Student: How can an antibody grip a surface where long, charged side chains surround small greasy patches and exposed backbone? That is the problem at this helix-and-loop site on the ribonuclease P protein component from Micrococcales.

Target sequence: MLPRENRLRTSVDFRTAFRGGVKGASGHVLAHLAHTRESHAPRVGFVVSKAVGNAVTRNRVKRRARAWAAQRLTGLGEGDLLVIRALPAAADADYPALERSLDRALAQATKRLRAKRERETGDIRTGGDRARG

Starting antibody Fv, with heavy chain (HC) and light chain (LC): VH: EVQLVESGGGLIQPGGSLRLSCAASGLNLKFFAMHWVRQAPGKGLEWVSVLLTHGTSKYADSVKGRFTISRNNSKNTLYLQMNSLRAEDTAIYYCARAFYFANDSWGQGTLVTVSS VL: DIQMTQSPSSVSASVGDRVTITCRASQGISSYLAWYQQKPGKAPQLLIYAASSLQSGVPPRFSGSGSGTDFTLTITSLQPEDFASYYCQQEYGYGVTTFGGGTKVEIK

Tutor: Polar groups that give up water need new partners, and nonpolar ones need a close fit. All structures and effects on binding here are computed by prediction, not measured. Numbering is sequential along each chain; residues marked HC or LC are the antibody's, and the rest are the target's.

Student: Round 1 combines HC A98L, HC F99H and LC Y32F. HC Ala98 grazes Thr74, HC Phe99 meets Arg114 and Arg117, and LC Tyr32 lies against Arg72 and hydrogen-bonds to Asp103. What happens?

Tutor: The design comes out far behind in the prediction. No reliable binding arrangement emerges, so there are no new contacts to interpret and no way to single out an edit.

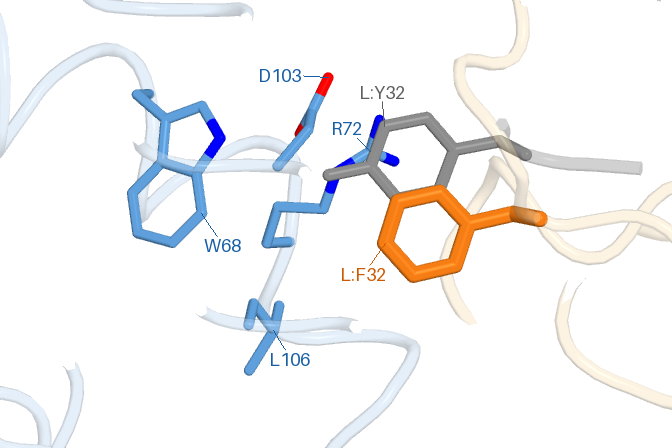
LC Y32F near Arg72 and Asp103, with the old side chain gray, the new one orange and target residues blue. Each close-up shows one of several predicted models, with close polar atoms joined by dashes; the text counts only contacts that most of the models share.

Student: What about HC A98S alone, at that light contact with Thr74?

Tutor: It comes out level with the start, and the alanine stays. Serine hydrogen-bonds to the Thr74 backbone, which may only repay the cost of taking its hydroxyl out of water.

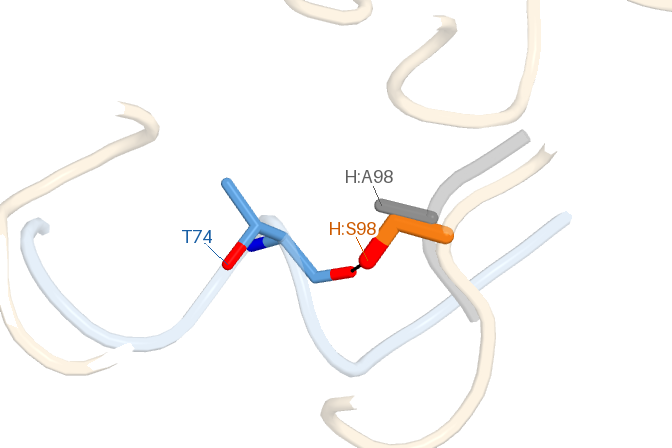
HC A98S beside Thr74.

Student: Round 3 pairs HC F101L with LC G95I. HC Phe101 rests on Arg72, Gly75, Leu106 and Thr110, while LC Gly95 skims Thr74.

Tutor: The pair falls behind in the prediction. Leucine reaches only Ala107 and Thr110, and isoleucine brushes Gln71. A broad ring probably spans this patch better, though replacing the flexible glycine could also cost something.

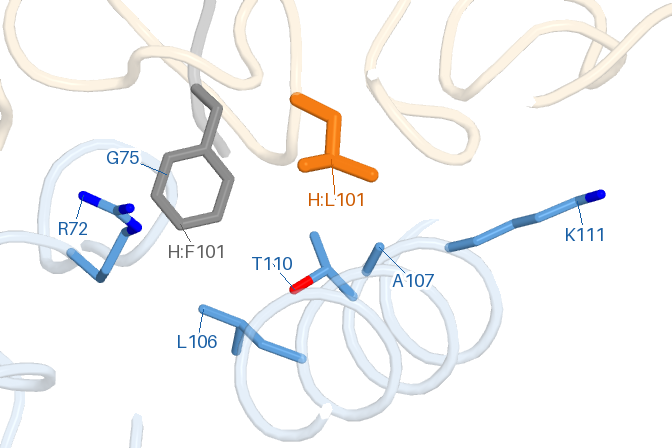
HC F101L among Arg72, Gly75, Leu106, Ala107 and Thr110.

Student: And HC F32Y with HC A33S? The phenylalanine covers Gly77 and Glu78, and the alanine sits against Thr74.

Tutor: This comes out ahead in the prediction and becomes the best design so far. Tyrosine keeps the same neighbours, while serine touches Thr74 only lightly. Hydroxyls may suit this polar loop, but the contacts don't explain the gain.

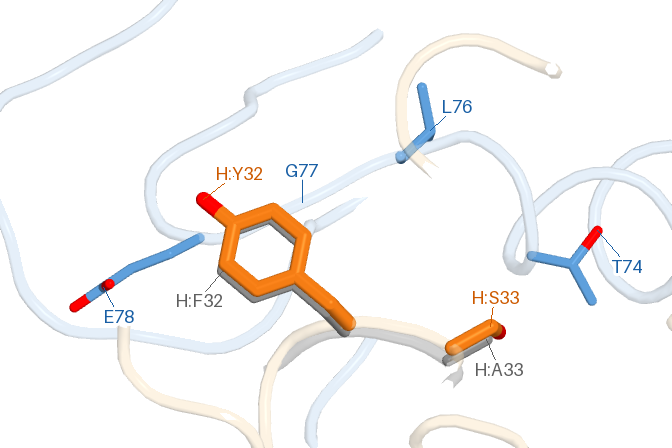
HC F32Y and HC A33S near Thr74, Gly77 and Glu78.

Student: On that design, round 5 makes HC F101L and LC Y49D. HC Phe101 contacts Arg72, Gly75 and Leu106; LC Tyr49 lies along Lys111 and Arg114.

Tutor: The prediction puts it behind. Aspartate forms a salt bridge with Arg114, but leucine makes only glancing contacts. Both designs carrying HC F101L trail, which points toward the lost ring without isolating it.

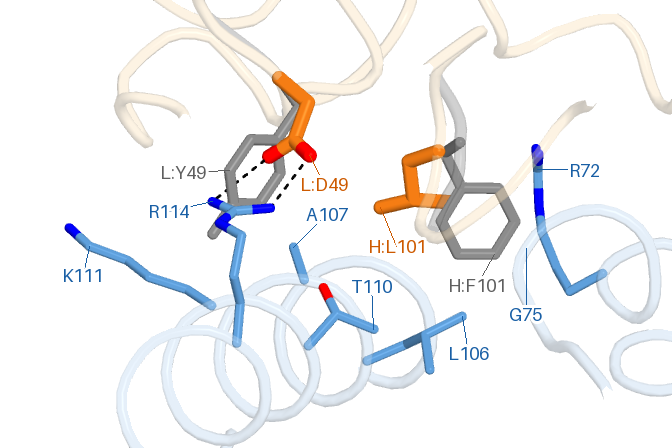
HC F101L and LC Y49D near Arg72, Leu106, Lys111 and Arg114.

Student: How does HC F99H do alone? The phenylalanine now presses on Leu76 and Gly77, with a backbone hydrogen bond to Arg114.

Tutor: It moves ahead in the prediction and is carried forward. Histidine keeps the Leu76 contact and the backbone bond, and adds a hydrogen bond to Asp80. HC Asp104 also pairs with Arg114, although some LC hydrogen bonds disappear. A polar ring seems to suit a spot with both a leucine and a carboxylate, so round 1's setback probably has another source.

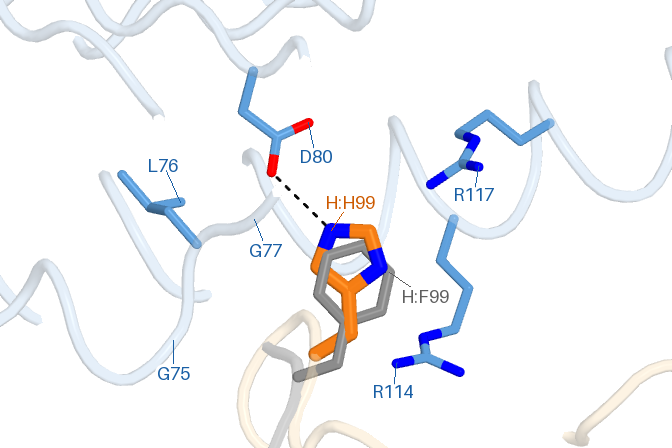
HC F99H near Leu76, Asp80 and Arg114.

Student: Round 7 brings HC Y32R, LC A50V and LC Y94R. HC Tyr32 covers Gly77 and Glu78, and LC Ala50 touches Lys111. LC Tyr94 meets Gln71 and Arg72 and hydrogen-bonds to Glu99.

Tutor: Together they land far behind in the prediction. HC Arg32 retains only Gly77, LC Arg94 only Gln71, and the valine meets Ala107 instead. HC His99 loses Leu76 and Asp80. Extra positive charge may sit badly on this arginine-rich target, but the edits cannot be separated.

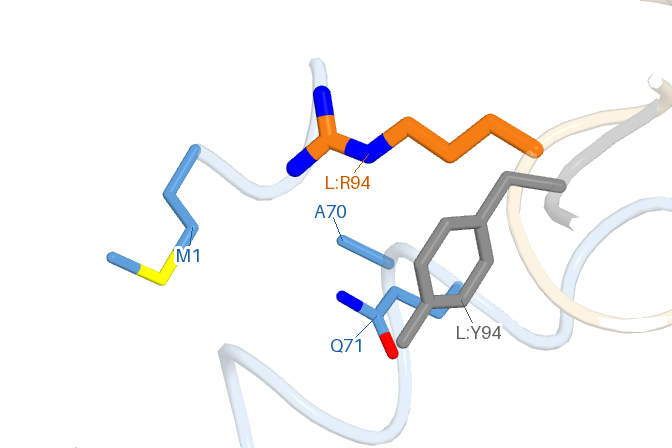
LC Y94R near Ala70 and Gln71, with the old binder overlaid on the new pose.

Student: LC Ser52 hydrogen-bonds to Lys111. What does LC S52D do?

Tutor: It draws level in the prediction and is not kept. A salt bridge replaces the hydrogen bond, but water may screen the charges enough that little is gained.

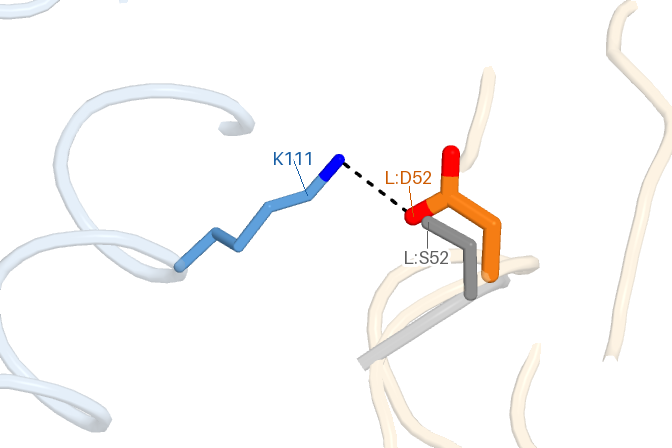
LC S52D beside Lys111.

Student: Next is HC Y100R. The tyrosine nestles among Leu76, Asp80, Thr110, Leu113 and Arg114, hydrogen-bonding to Asp80 and, backbone to backbone, to Gly75.

Tutor: Arginine comes out behind in the prediction. It keeps the Gly75 bond but packs only against Thr110, and makes no salt bridge with Asp80. The pocket appears to favor a ring for its greasy walls with a hydroxyl for the aspartate.

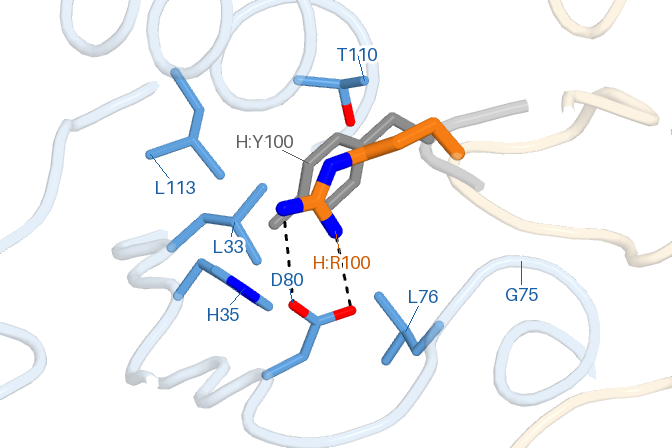
HC Y100R near Gly75, Asp80, Thr110 and Leu113.

Student: Round 10 joins HC N28F and LC Y94F. HC Asn28 is just within reach of Ser39 and Glu78; LC Tyr94 still contacts Gln71, Arg72 and Glu99.

Tutor: Here the predicted result is behind the best design so far. HC Phe28 finds no closer contact, and LC Phe94 keeps only Gln71. An exposed greasy ring or the lost tyrosine contacts could each be responsible.

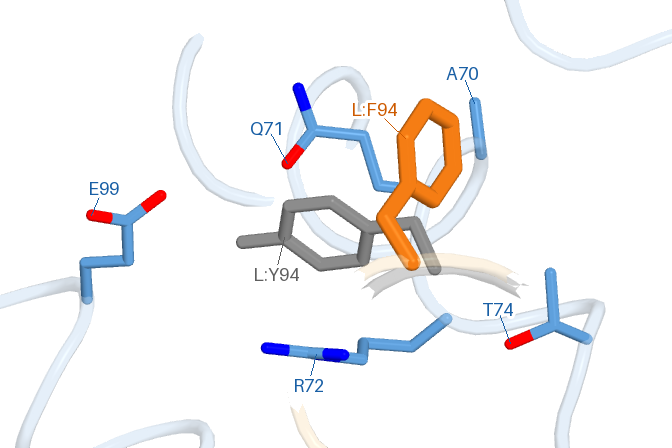
LC Y94F near Gln71, Arg72 and Glu99.

Student: What of HC F31L, HC L52I and LC Y32R? HC Phe31 lies across Ser39, His40, Ala41 and Glu78, and HC Leu52 touches Thr74. LC Tyr32 meets Arg72 and Ala107 and hydrogen-bonds to Asp103.

Tutor: The prediction shows about a tie, so none is adopted. Leucine keeps most of the loop contacts, and isoleucine keeps Thr74. Arginine forms salt bridges with Glu99 and Asp103 but comes close to Arg72, so attraction and repulsion may cancel.

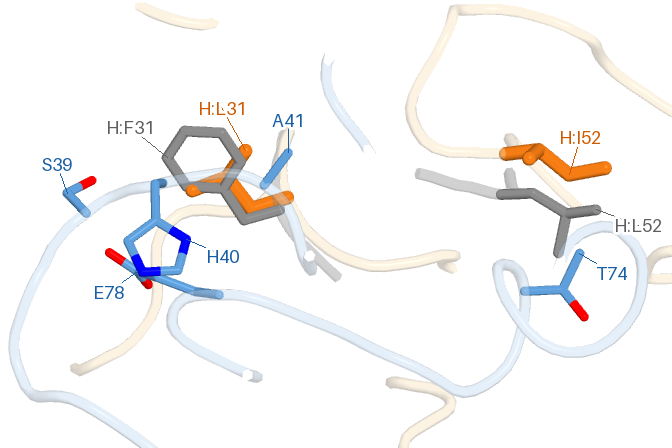
HC F31L and HC L52I near His40, Ala41, Thr74 and Glu78.

Student: Round 12 makes HC Y32Q, HC Y100E and LC S56F. HC Tyr32 sits on Gly77 and Glu78, HC Tyr100 fills the pocket by Asp80, and LC Ser56 contacts Glu118.

Tutor: This set trails far behind in the prediction, and the antibody shifts on the target. Glutamate pairs with Arg114 but abandons Leu76, Asp80 and Leu113. Glutamine barely reaches Glu78, and phenylalanine only grazes Arg114. Losing both rings plausibly unseats the HC, and Asp80 may repel the new acid.

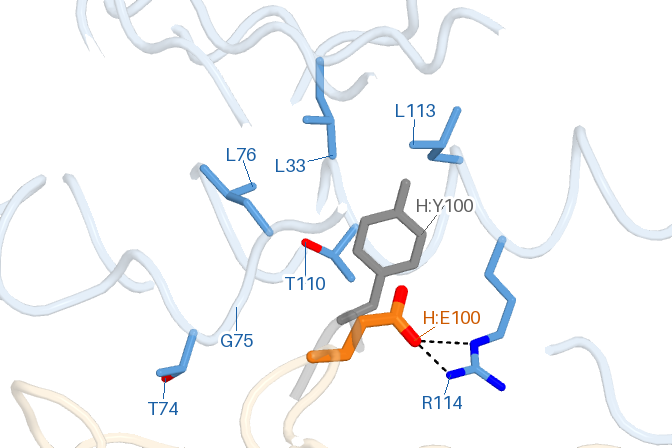
HC Y100E near Thr74, Thr110, Leu113 and Arg114.

Student: Then come HC F31Y, HC T53Q and LC Y92F. HC Phe31 spans Ser39 to Ala41 and Glu78, and HC Thr53 skims Leu76. LC Tyr92 rests on Arg72 and bonds to it through its backbone.

Tutor: These come out ahead in the prediction, and all are carried forward. Both new rings preserve the earlier packing. Glutamine reaches Pro42 and hydrogen-bonds to the backbone of Leu73 and Leu76. Its longer reach is a likely contributor, though it is not tested alone. LC Tyr94 loses its Glu99 bond, so that bond seems dispensable.

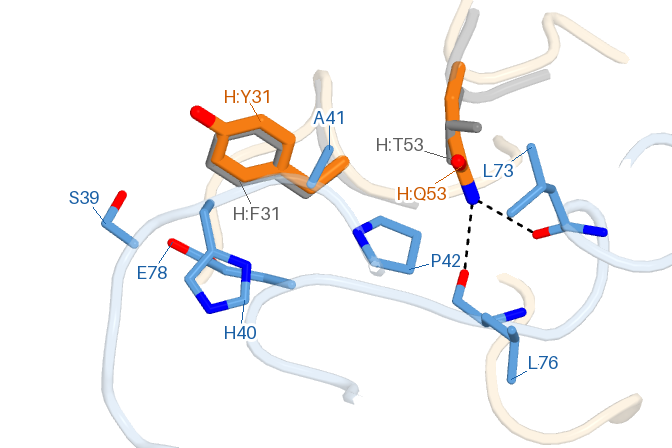
HC F31Y and HC T53Q near His40, Pro42, Leu73, Leu76 and Glu78.

Student: Round 14 tries LC Y49L and LC S56E. The tyrosine leans on Arg114, and the serine touches Glu118, with a backbone hydrogen bond.

Tutor: Neither ahead nor behind in the prediction, the pair is left out. Leucine still packs against Arg114, suggesting that a ring is optional there. Glutamate only brushes the helix around Arg117 and Glu118.

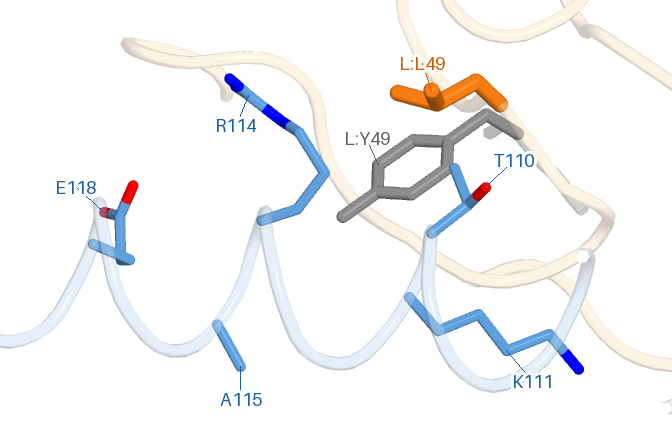
LC Y49L near Lys111 and Arg114.

Student: What about HC A98L with LC S52D? The alanine still grazes Thr74, and the serine bonds to Lys111.

Tutor: That design drops far behind in the prediction. Aspartate again pairs with Lys111 and leucine adds no packing, while HC Ser33 loses a bond to the Thr74 backbone and HC His99 its bond to Asp80. LC S52D alone is neutral in round 8, so suspicion falls on leucine, which round 1 shares. Its bulk may distort the HC loops where alanine or serine fits.

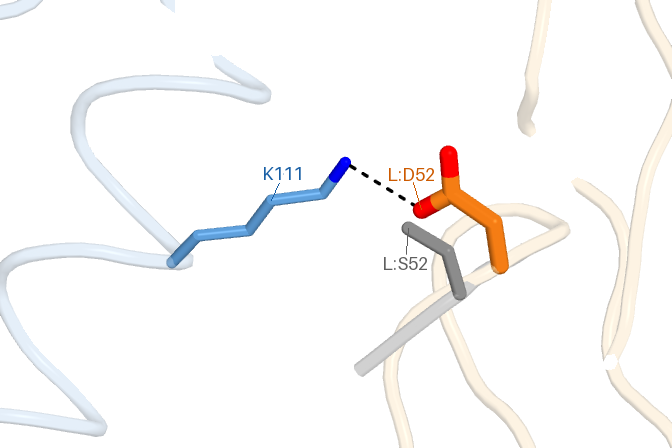
LC S52D next to Lys111.

Student: And LC Y32F alone? The tyrosine packs against Arg72 and Asp103, hydrogen-bonding to the latter.

Tutor: It comes out even in the prediction, and tyrosine stays. Phenylalanine loses the bond but covers both residues and Ala107, so the hydroxyl appears to matter little.

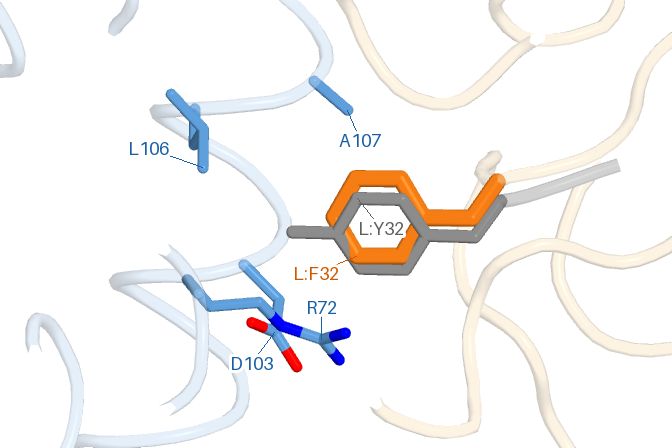
LC Y32F among Arg72, Asp103, Leu106 and Ala107.

Student: Round 17 combines HC Q53K and HC F101Y. The glutamine touches Pro42 and bonds to the Leu73 and Leu76 backbone; the phenylalanine rests on Arg72, Gly75, Leu106 and Thr110.

Tutor: The prediction places this behind. Both replacements keep those contacts, and tyrosine even adds a bond to the Arg72 backbone. The contacts don't explain the loss, though burying a charge or a hydroxyl could be costly.

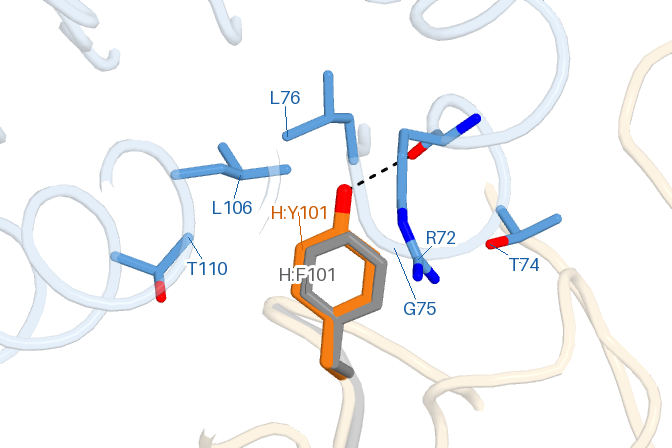
HC F101Y among Arg72, Gly75, Leu106 and Thr110.

Student: Which design is best overall?

Tutor: The one from round 13, carrying HC F31Y, F32Y, A33S, T53Q and F99H, plus LC Y92F. It comes out far ahead of the start in the prediction, with a confidently modelled interface.

Its sequence is: VH: EVQLVESGGGLIQPGGSLRLSCAASGLNLKYYSMHWVRQAPGKGLEWVSVLLQHGTSKYADSVKGRFTISRNNSKNTLYLQMNSLRAEDTAIYYCARAHYFANDSWGQGTLVTVSS VL: DIQMTQSPSSVSASVGDRVTITCRASQGISSYLAWYQQKPGKAPQLLIYAASSLQSGVPPRFSGSGSGTDFTLTITSLQPEDFASYYCQQEFGYGVTTFGGGTKVEIK

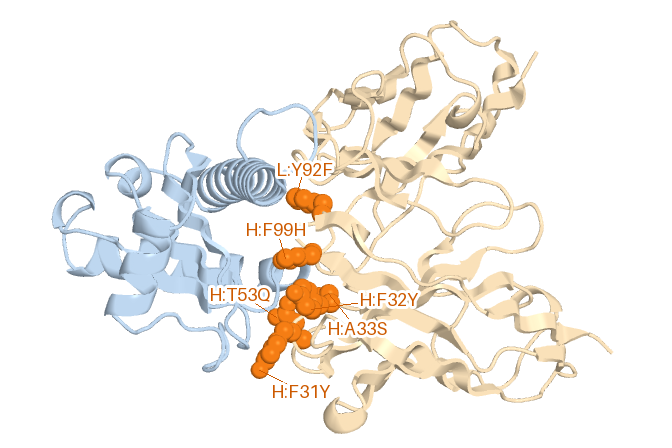
The final complex, with the target pale blue, the binder pale orange and side chains that differ from the start as orange spheres.

Student: So what does this target want from a binder?

Tutor: The predictions favor a core of rings: HC His99 pairing with Asp80, HC Tyr100 filling the pocket by Asp80 and Leu113, and HC Phe101 spanning Arg72, Gly75, Leu106 and Thr110. Around it, with less certain individual roles, they favor HC Tyr31 and Tyr32 against Glu78, and neutral polar HC Ser33 and Gln53 for the exposed backbone from Leu73 to Leu76. LC Phe92 and Tyr94 cover Arg72, while LC positions 32, 49 and 52 seem more tolerant.

They argue against bulk at HC position 98, charge at HC position 100, and giving up the rings at HC positions 32 and 101. New salt bridges bring no predicted gain in any design here, so matching shape and satisfying polar groups looks more promising than adding charge.